Reading an antibody interface on glutathione peroxidase

A glutamate projects from a helix of the target, glutathione peroxidase from Pseudomonadota, and both chains of the starting antibody Fv reach toward it. The structures and outcomes described here all come from computational prediction, with no binding measured.

The target sequence: MSQDTPPDRLANDPRSPFHDPAALERGIGVRFNGVERHNVEEYCVSEGWVRVPVGKSLDRRGNPMTVKVNGTVEVWYLS

The starting binder: VH: QVQLVQSGAEVKKPGASVKVSCKAFGYRLTAYDIHWVRQAPGQGLEWVGWIIPLDGDTNYAQKFQGRVTMTRDTSISTAYMELSRLRSDDTAVYYCARENEFSRFFDIWGQGTMVTVSS VL: DIQMTQSPSSVSASVGDRVTIACRASESVYEWLNWYQQRPGKAPQLLIYAARFVKSGVPSRFSGSGSGTDFTLTINSLQPEDFATYYCQQRRYYSTTFGGGTKLEIK

Computed backbone of the complex, before any changes:
Amino acid sequence: MSQDTPPDRLANDPRSPFHDPAALERGIGVRFNGVERHNVEEYCVSEGWVRVPVGKSLDRRGNPMTVKVNGTVEVWYLS
Amino acid sequence: QVQLVQSGAEVKKPGASVKVSCKAFGYRLTAYDIHWVRQAPGQGLEWVGWIIPLDGDTNYAQKFQGRVTMTRDTSISTAYMELSRLRSDDTAVYYCARENEFSRFFDIWGQGTMVTVSS
Amino acid sequence: DIQMTQSPSSVSASVGDRVTIACRASESVYEWLNWYQQRPGKAPQLLIYAARFVKSGVPSRFSGSGSGTDFTLTINSLQPEDFATYYCQQRRYYSTTFGGGTKLEIK
């Protein structure tokens, strides 16, 4: 089994329990429903979703608001 | 070897335009976003804008709106920045830098392109 | 735009010294703060991302701390190659901004 696969779930938010510095340093490619996708902030392959920003709206803490979108997720290391 | 290689130095007159290229080696251009950052002599870094090579979408810093255009040609793995109506205070080194949007840092920078605007 | 203010604008120090450099954002950037080193005549290089994560290959004498609006880069036991200019960068927004820089000079 290859050890060269990104984590099943990954978030770029440093406060998330799914933040992984080693994975982030390598860069992450994301394909969503068969199409390479920009603008992803969190994903889960096994559960089949990505989180993406909603325009420029902010939540109460000043974070960009995100929405979870269900679908088929593929991920790979860029390096 | 992963790198970004930029076009050579340019000397321009006020009112002219300049187009700087940034060619990606060792990776697919569309896998990362490209930012352009400039640095006037003896000054700090100033963000100019970004392009998403995957779809060609762009966003520019307000001070450059209407004067800058960022494009790419994925068939030759190259991003471009064109700055028009040049003035002497556009004299700077222009850098391209790549960023994986997920990771949010610039991991590879081009070597820089000196653009000199003088009358 | 988020304004990033670095202090001091320059600092003189000797090899072996400990140096701290401050960066302050005009509004919270949470942990979305990066540090870059620029040697004369060279492009910047990433040192630290997300406020505190040292990029692989960067010497352990570099460290970062802070969150929200106030951030610090620390260099323990300065080496000759550390004399350079240091920039902070907010990346809370995709339309990023840099601090004005801190020039570290040999005393």

Numbering is sequential along each chain and follows no antibody scheme. That glutamate is target E25, met by heavy-chain F105 and light-chain Y49 and S56. Nearby, heavy-chain F102 sits among target L24, V40 and Y43, while CDR-L1 lies against the target loop from N12 to R15. Each trial is built on and compared with the current lead, initially the starting binder.

With light-chain A50G introduced, predicted affinity holds about steady. The alanine in CDR-L2 rests against target P14, which glycine hardly reaches. Light-chain R52 and F53 pick up contacts with that proline, perhaps making up for the missing methyl group. The edit is not kept.

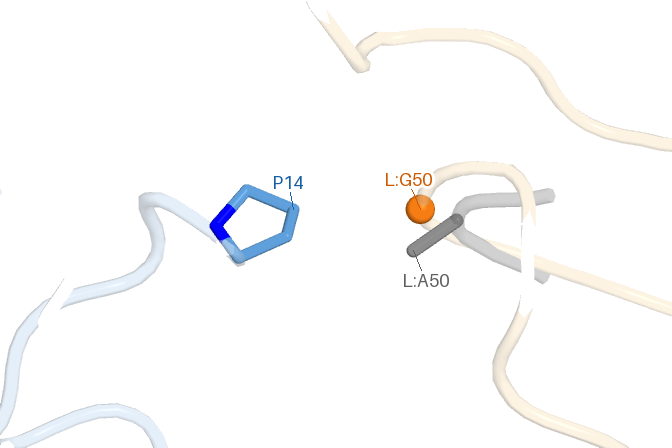
Light-chain A50G beside target P14, with the old side chain in gray, the new in orange and the target's residues in blue. Here and below, any dashes link polar atoms that lie close in one sampled model; the discussion ignores those that don't recur across predictions.

Predicted affinity following heavy-chain S103P is roughly maintained. This CDR-H3 serine touches target L24 and hydrogen-bonds to its backbone. Proline keeps the packing but cannot donate the bond, which suggests the bond is dispensable. The current lead stays as it is.

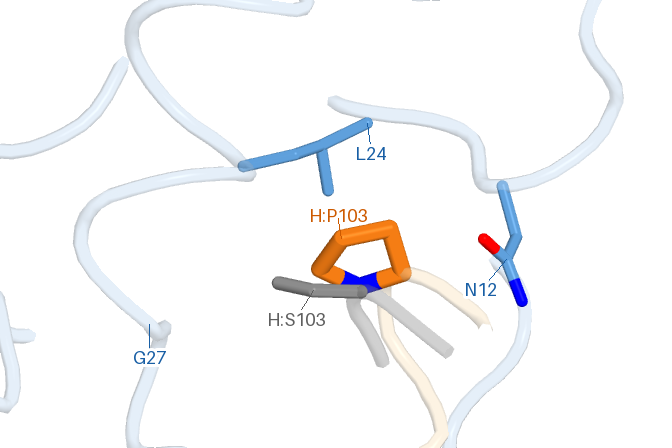
Heavy-chain S103P with target N12, L24 and G27.

For light-chain E31L, the computed effect on binding is favorable. The CDR-L1 glutamate forms a salt bridge with target R15, but also sits near the negative charge of target D13. Leucine keeps the packing against target P14 and R15, and neighboring light-chain Y30 gains a hydrogen bond to target D13. Relief of repulsion plausibly outweighs the lost salt bridge. The edit is carried forward.

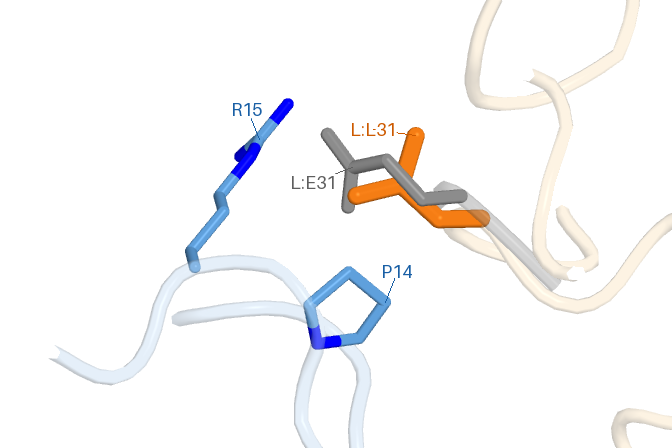
Light-chain E31L with target P14 and R15.

The light-chain Y30M edit seems to hurt predicted binding. Tyrosine lies against target D13, R15 and N63 and hydrogen-bonds to the aspartate, whereas methionine only grazes target P64. A flexible, nonpolar side chain probably offers too little to this polar patch. The current lead keeps its tyrosine.

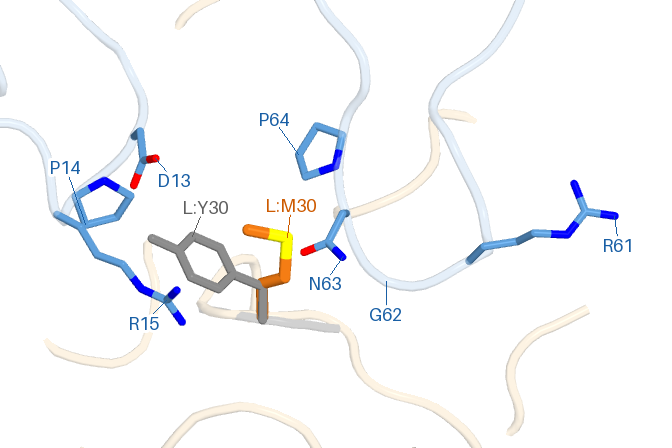
Light-chain Y30M with target D13 to R15 and R61 to P64.

Engineered together into the current lead, light-chain Y30N, L31I and W32L greatly loosen modelled binding. Asparagine hydrogen-bonds to target R15 and N63 but leaves target D13, and isoleucine holds only target P14. Leucine finds no stable contact where tryptophan covers target N12, D13 and P14. Losing two aromatic faces likely strips packing from this loop, though the blame cannot be divided among the edits. None is kept.

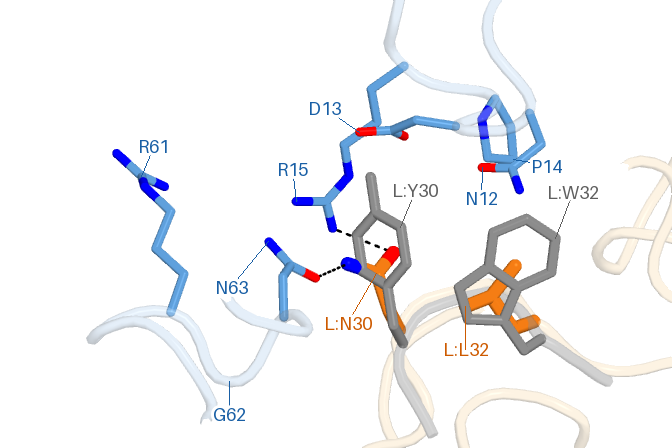
Light-chain Y30N and W32L with target N12 to R15 and R61 to N63.

With heavy-chain F105V introduced, predicted affinity falls sharply. The CDR-H3 phenylalanine leans on target E25, and with valine the binder can no longer be placed reliably on the target. One contact hardly explains so large an effect, so the ring may also support the shape of its own loop. Phenylalanine stays.

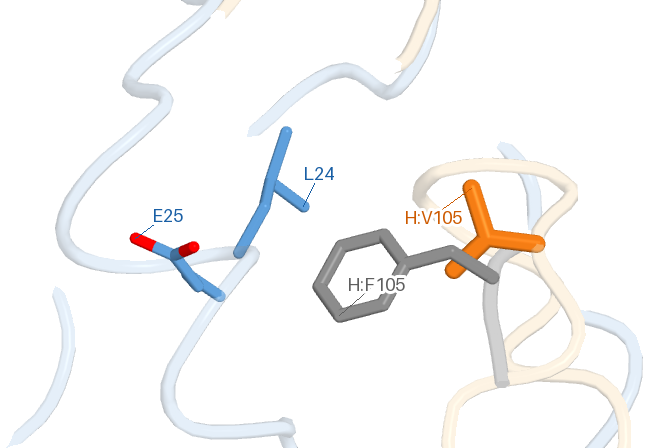
Heavy-chain F105V with target L24 and E25.

Expected affinity following heavy-chain N100F with light-chain L31W and R92M decreases. Phenylalanine adds packing around target L24 and I28 but gives up asparagine's hydrogen bond to the I28 backbone. Tryptophan spreads toward target R61 to N63, while methionine nearly loses target L58. Hydrogen bonds from heavy-chain S103 and light-chain Y30 also disappear, so the added bulk may cost more in polar contacts than it returns in packing. The set is dropped.

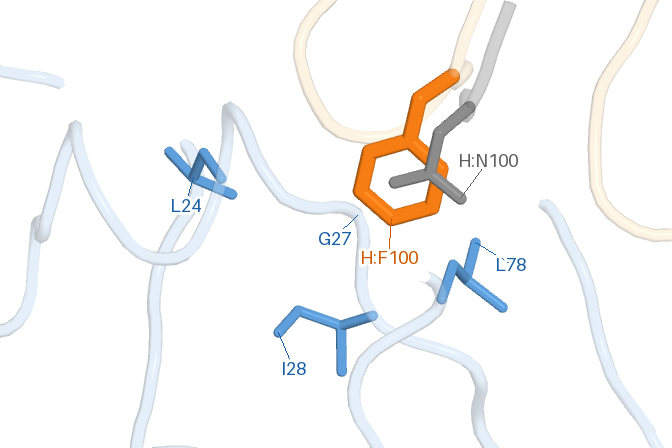
Heavy-chain N100F with target L24, G27, I28 and L78.

For heavy-chain S103L, the predicted effect on binding is favorable. Leucine gives up serine's hydrogen bond but lies against both target L24 and E25. Meanwhile, heavy-chain N100 moves its hydrogen bond from the backbone of target I28 to that of L24. Proline touches only target L24 and brings no gain, so the longer nonpolar reach along the helix may be what counts. This edit joins light-chain E31L in the current lead.

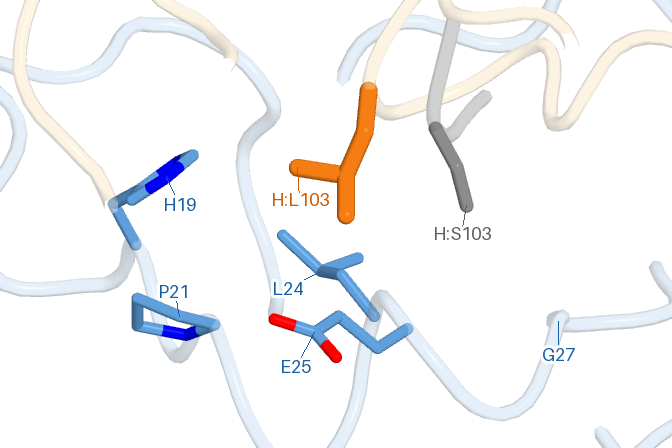
Heavy-chain S103L with target H19, P21, L24, E25 and G27.

The light-chain Y49T edit seems to hurt modelled binding badly. Although it belongs to the framework, this tyrosine both presses against target E25 and hydrogen-bonds to it. Threonine also has a hydroxyl but is apparently too short to deliver it, and makes no lasting contact. Light-chain K55 loses its packing against the same glutamate. Tyrosine is retained.

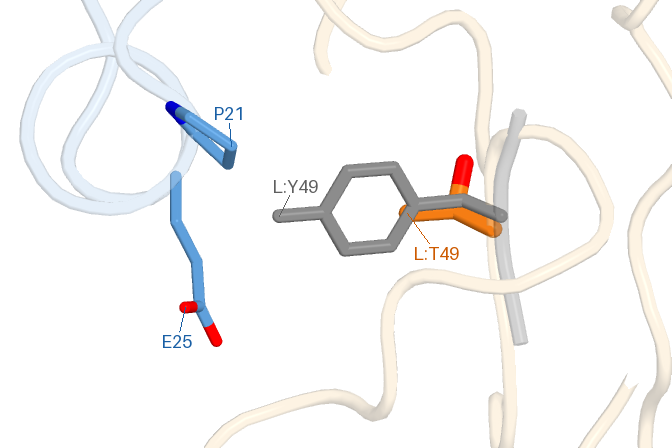
Light-chain Y49T with target P21 and E25.

Built into the current lead, heavy-chain L103H with light-chain Y49R and Y94N loosens predicted binding. Histidine keeps target L24 but loses E25, and arginine abandons that glutamate for a hydrogen bond to target H19. The CDR-L3 asparagine merely brushes target K56, replacing a tyrosine with no stable contact. Uncovering target E25 is a plausible cause, though no edit is isolated. All are discarded.

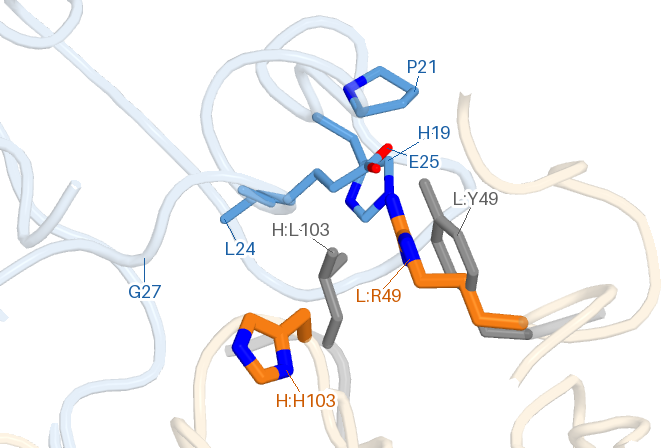
Heavy-chain L103H and light-chain Y49R with target H19, P21, L24, E25 and G27.

With heavy-chain F102W, L103F and R104E introduced, computed affinity drops steeply. No dependable binding arrangement emerges, so only the old contacts can guide us. Larger rings may crowd the surface around target L24, and glutamate puts a negative charge where arginine forms a salt bridge with target E41. The current lead is unchanged.

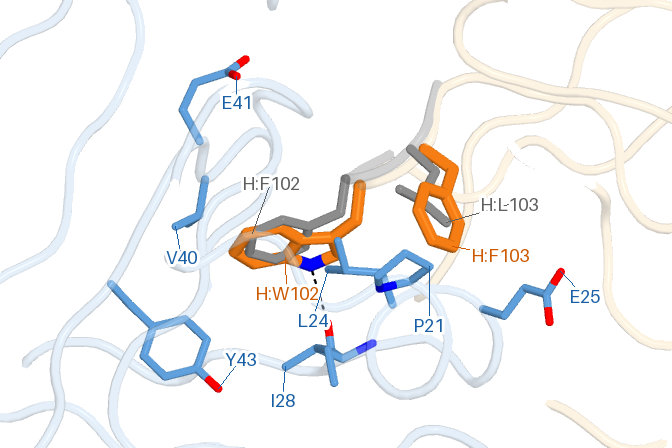
Heavy-chain F102W and L103F with target L24, E25, I28, V40, E41 and Y43.

Predicted affinity following heavy-chain T30Q with light-chain Y49R and Y93R decreases greatly. The original residues supply, respectively, a backbone hydrogen bond to target H38, a hydrogen bond and packing at target E25, and packing against target L58. The variant's placement is too uncertain to read new contacts, and it is set aside. Every trial replacing light-chain Y49 has fared worse, although the other edits may contribute here.

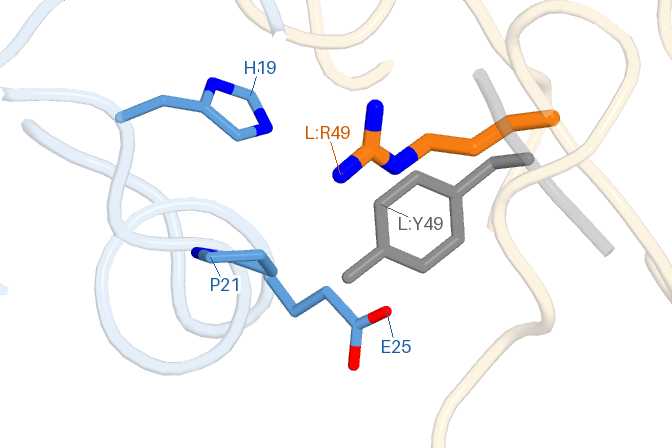
Light-chain Y49R with target H19, P21 and E25.

For heavy-chain D33S with light-chain Y30D and T96S, the modelled effect on binding is favorable. The new aspartate trades tyrosine's hydrogen bond to target D13 for a salt bridge with target R15. Heavy-chain S33 gives up a hydrogen bond to target H38, and light-chain position 96 has no stable target contact before or after. Salt bridges also appear from heavy-chain D57 to target K56 and from light-chain K55 to target E25. Better charge pairing may explain the gain, but credit belongs to the set, and all three edits are carried forward.

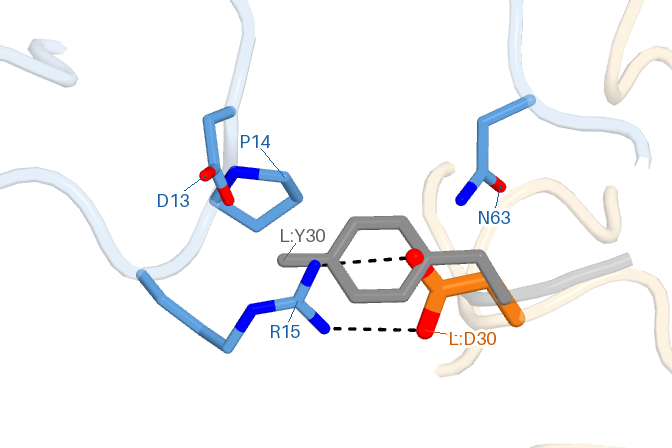
Light-chain Y30D with target D13, P14, R15 and N63.

The light-chain D30E edit seems to do little to predicted binding. Glutamate preserves the salt bridge with target R15 and adds a hydrogen bond to target N63, while heavy-chain D57 loses its bridge to target K56. Either acid appears to suit the position, and aspartate stays.

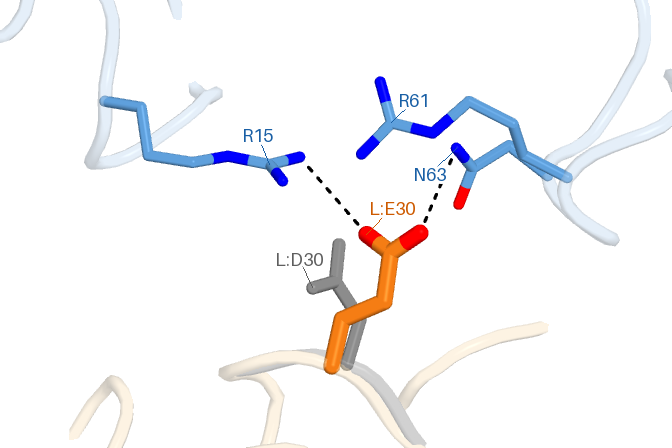
Light-chain D30E with target R15, R61 and N63.

Engineered into the current lead, heavy-chain Y32P and F102I with light-chain S56H greatly loosen computed binding. Isoleucine still touches target N12, L24 and I28, but loses the phenylalanine's reach to target A11, V40, E41 and Y43. Histidine keeps only the backbone hydrogen bond to target E25, and proline still meets target L78. An underfilled pocket is a reasonable suspect, though this trial cannot single it out. None of the edits is kept.

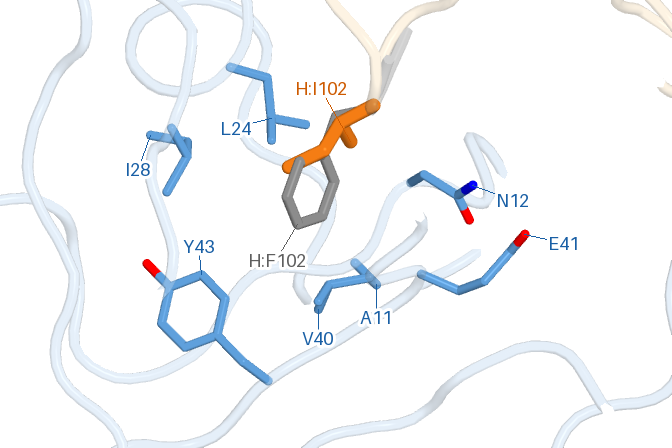
Heavy-chain F102I with target A11, N12, L24, I28, V40, E41 and Y43.

With heavy-chain Y32A introduced, predicted affinity falls. The CDR-H1 tyrosine rests on target L78, while alanine only skims that leucine and target H38. A methyl group is probably too small to cover this nonpolar spot, and the tyrosine remains.

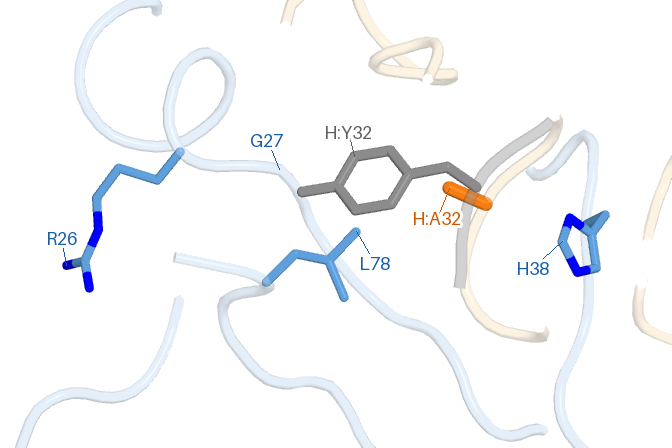
Heavy-chain Y32A with target R26, G27, H38 and L78.

The best design overall carries heavy-chain D33S and S103L with light-chain Y30D, E31L and T96S. It is predicted to bind far better than the start, with a confidently modelled interface.

Its sequence: VH: QVQLVQSGAEVKKPGASVKVSCKAFGYRLTAYSIHWVRQAPGQGLEWVGWIIPLDGDTNYAQKFQGRVTMTRDTSISTAYMELSRLRSDDTAVYYCARENEFLRFFDIWGQGTMVTVSS VL: DIQMTQSPSSVSASVGDRVTIACRASESVDLWLNWYQQRPGKAPQLLIYAARFVKSGVPSRFSGSGSGTDFTLTINSLQPEDFATYYCQQRRYYSSTFGGGTKLEIK

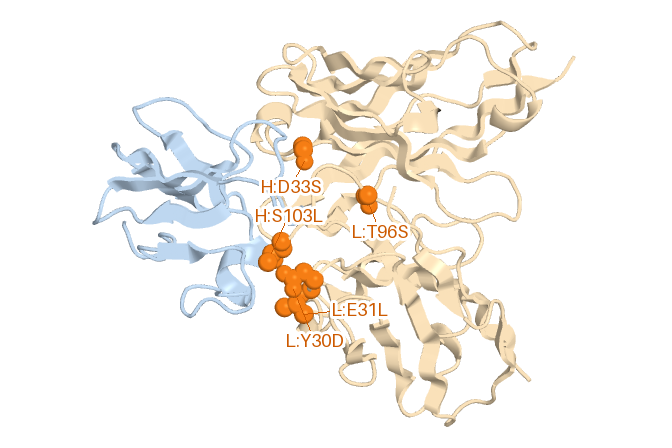
The final complex, with the target in pale blue, the binder in pale orange and side chains that differ from the start as orange spheres.

Against this target, the predictions favor a binder that surrounds target L24 and E25, using tyrosine at light-chain 49, leucine at heavy-chain 103 and phenylalanine at heavy-chain 105. Single edits support each choice, as they do tyrosine at heavy-chain 32 against target L78. Contacts and combined edits suggest, less directly, keeping heavy-chain F102 in its largely nonpolar pocket and heavy-chain R104 paired with target E41.

Along the target loop from N12 to R15, the predictions favor leucine at light-chain 31 and, on evidence from combined edits, an acid at light-chain 30 and tryptophan at light-chain 32. They disfavor glutamate at light-chain 31 near target D13, methionine at light-chain 30, added bulk that displaces hydrogen bonds, and above all shrinking the aromatic side chains that flank target E25.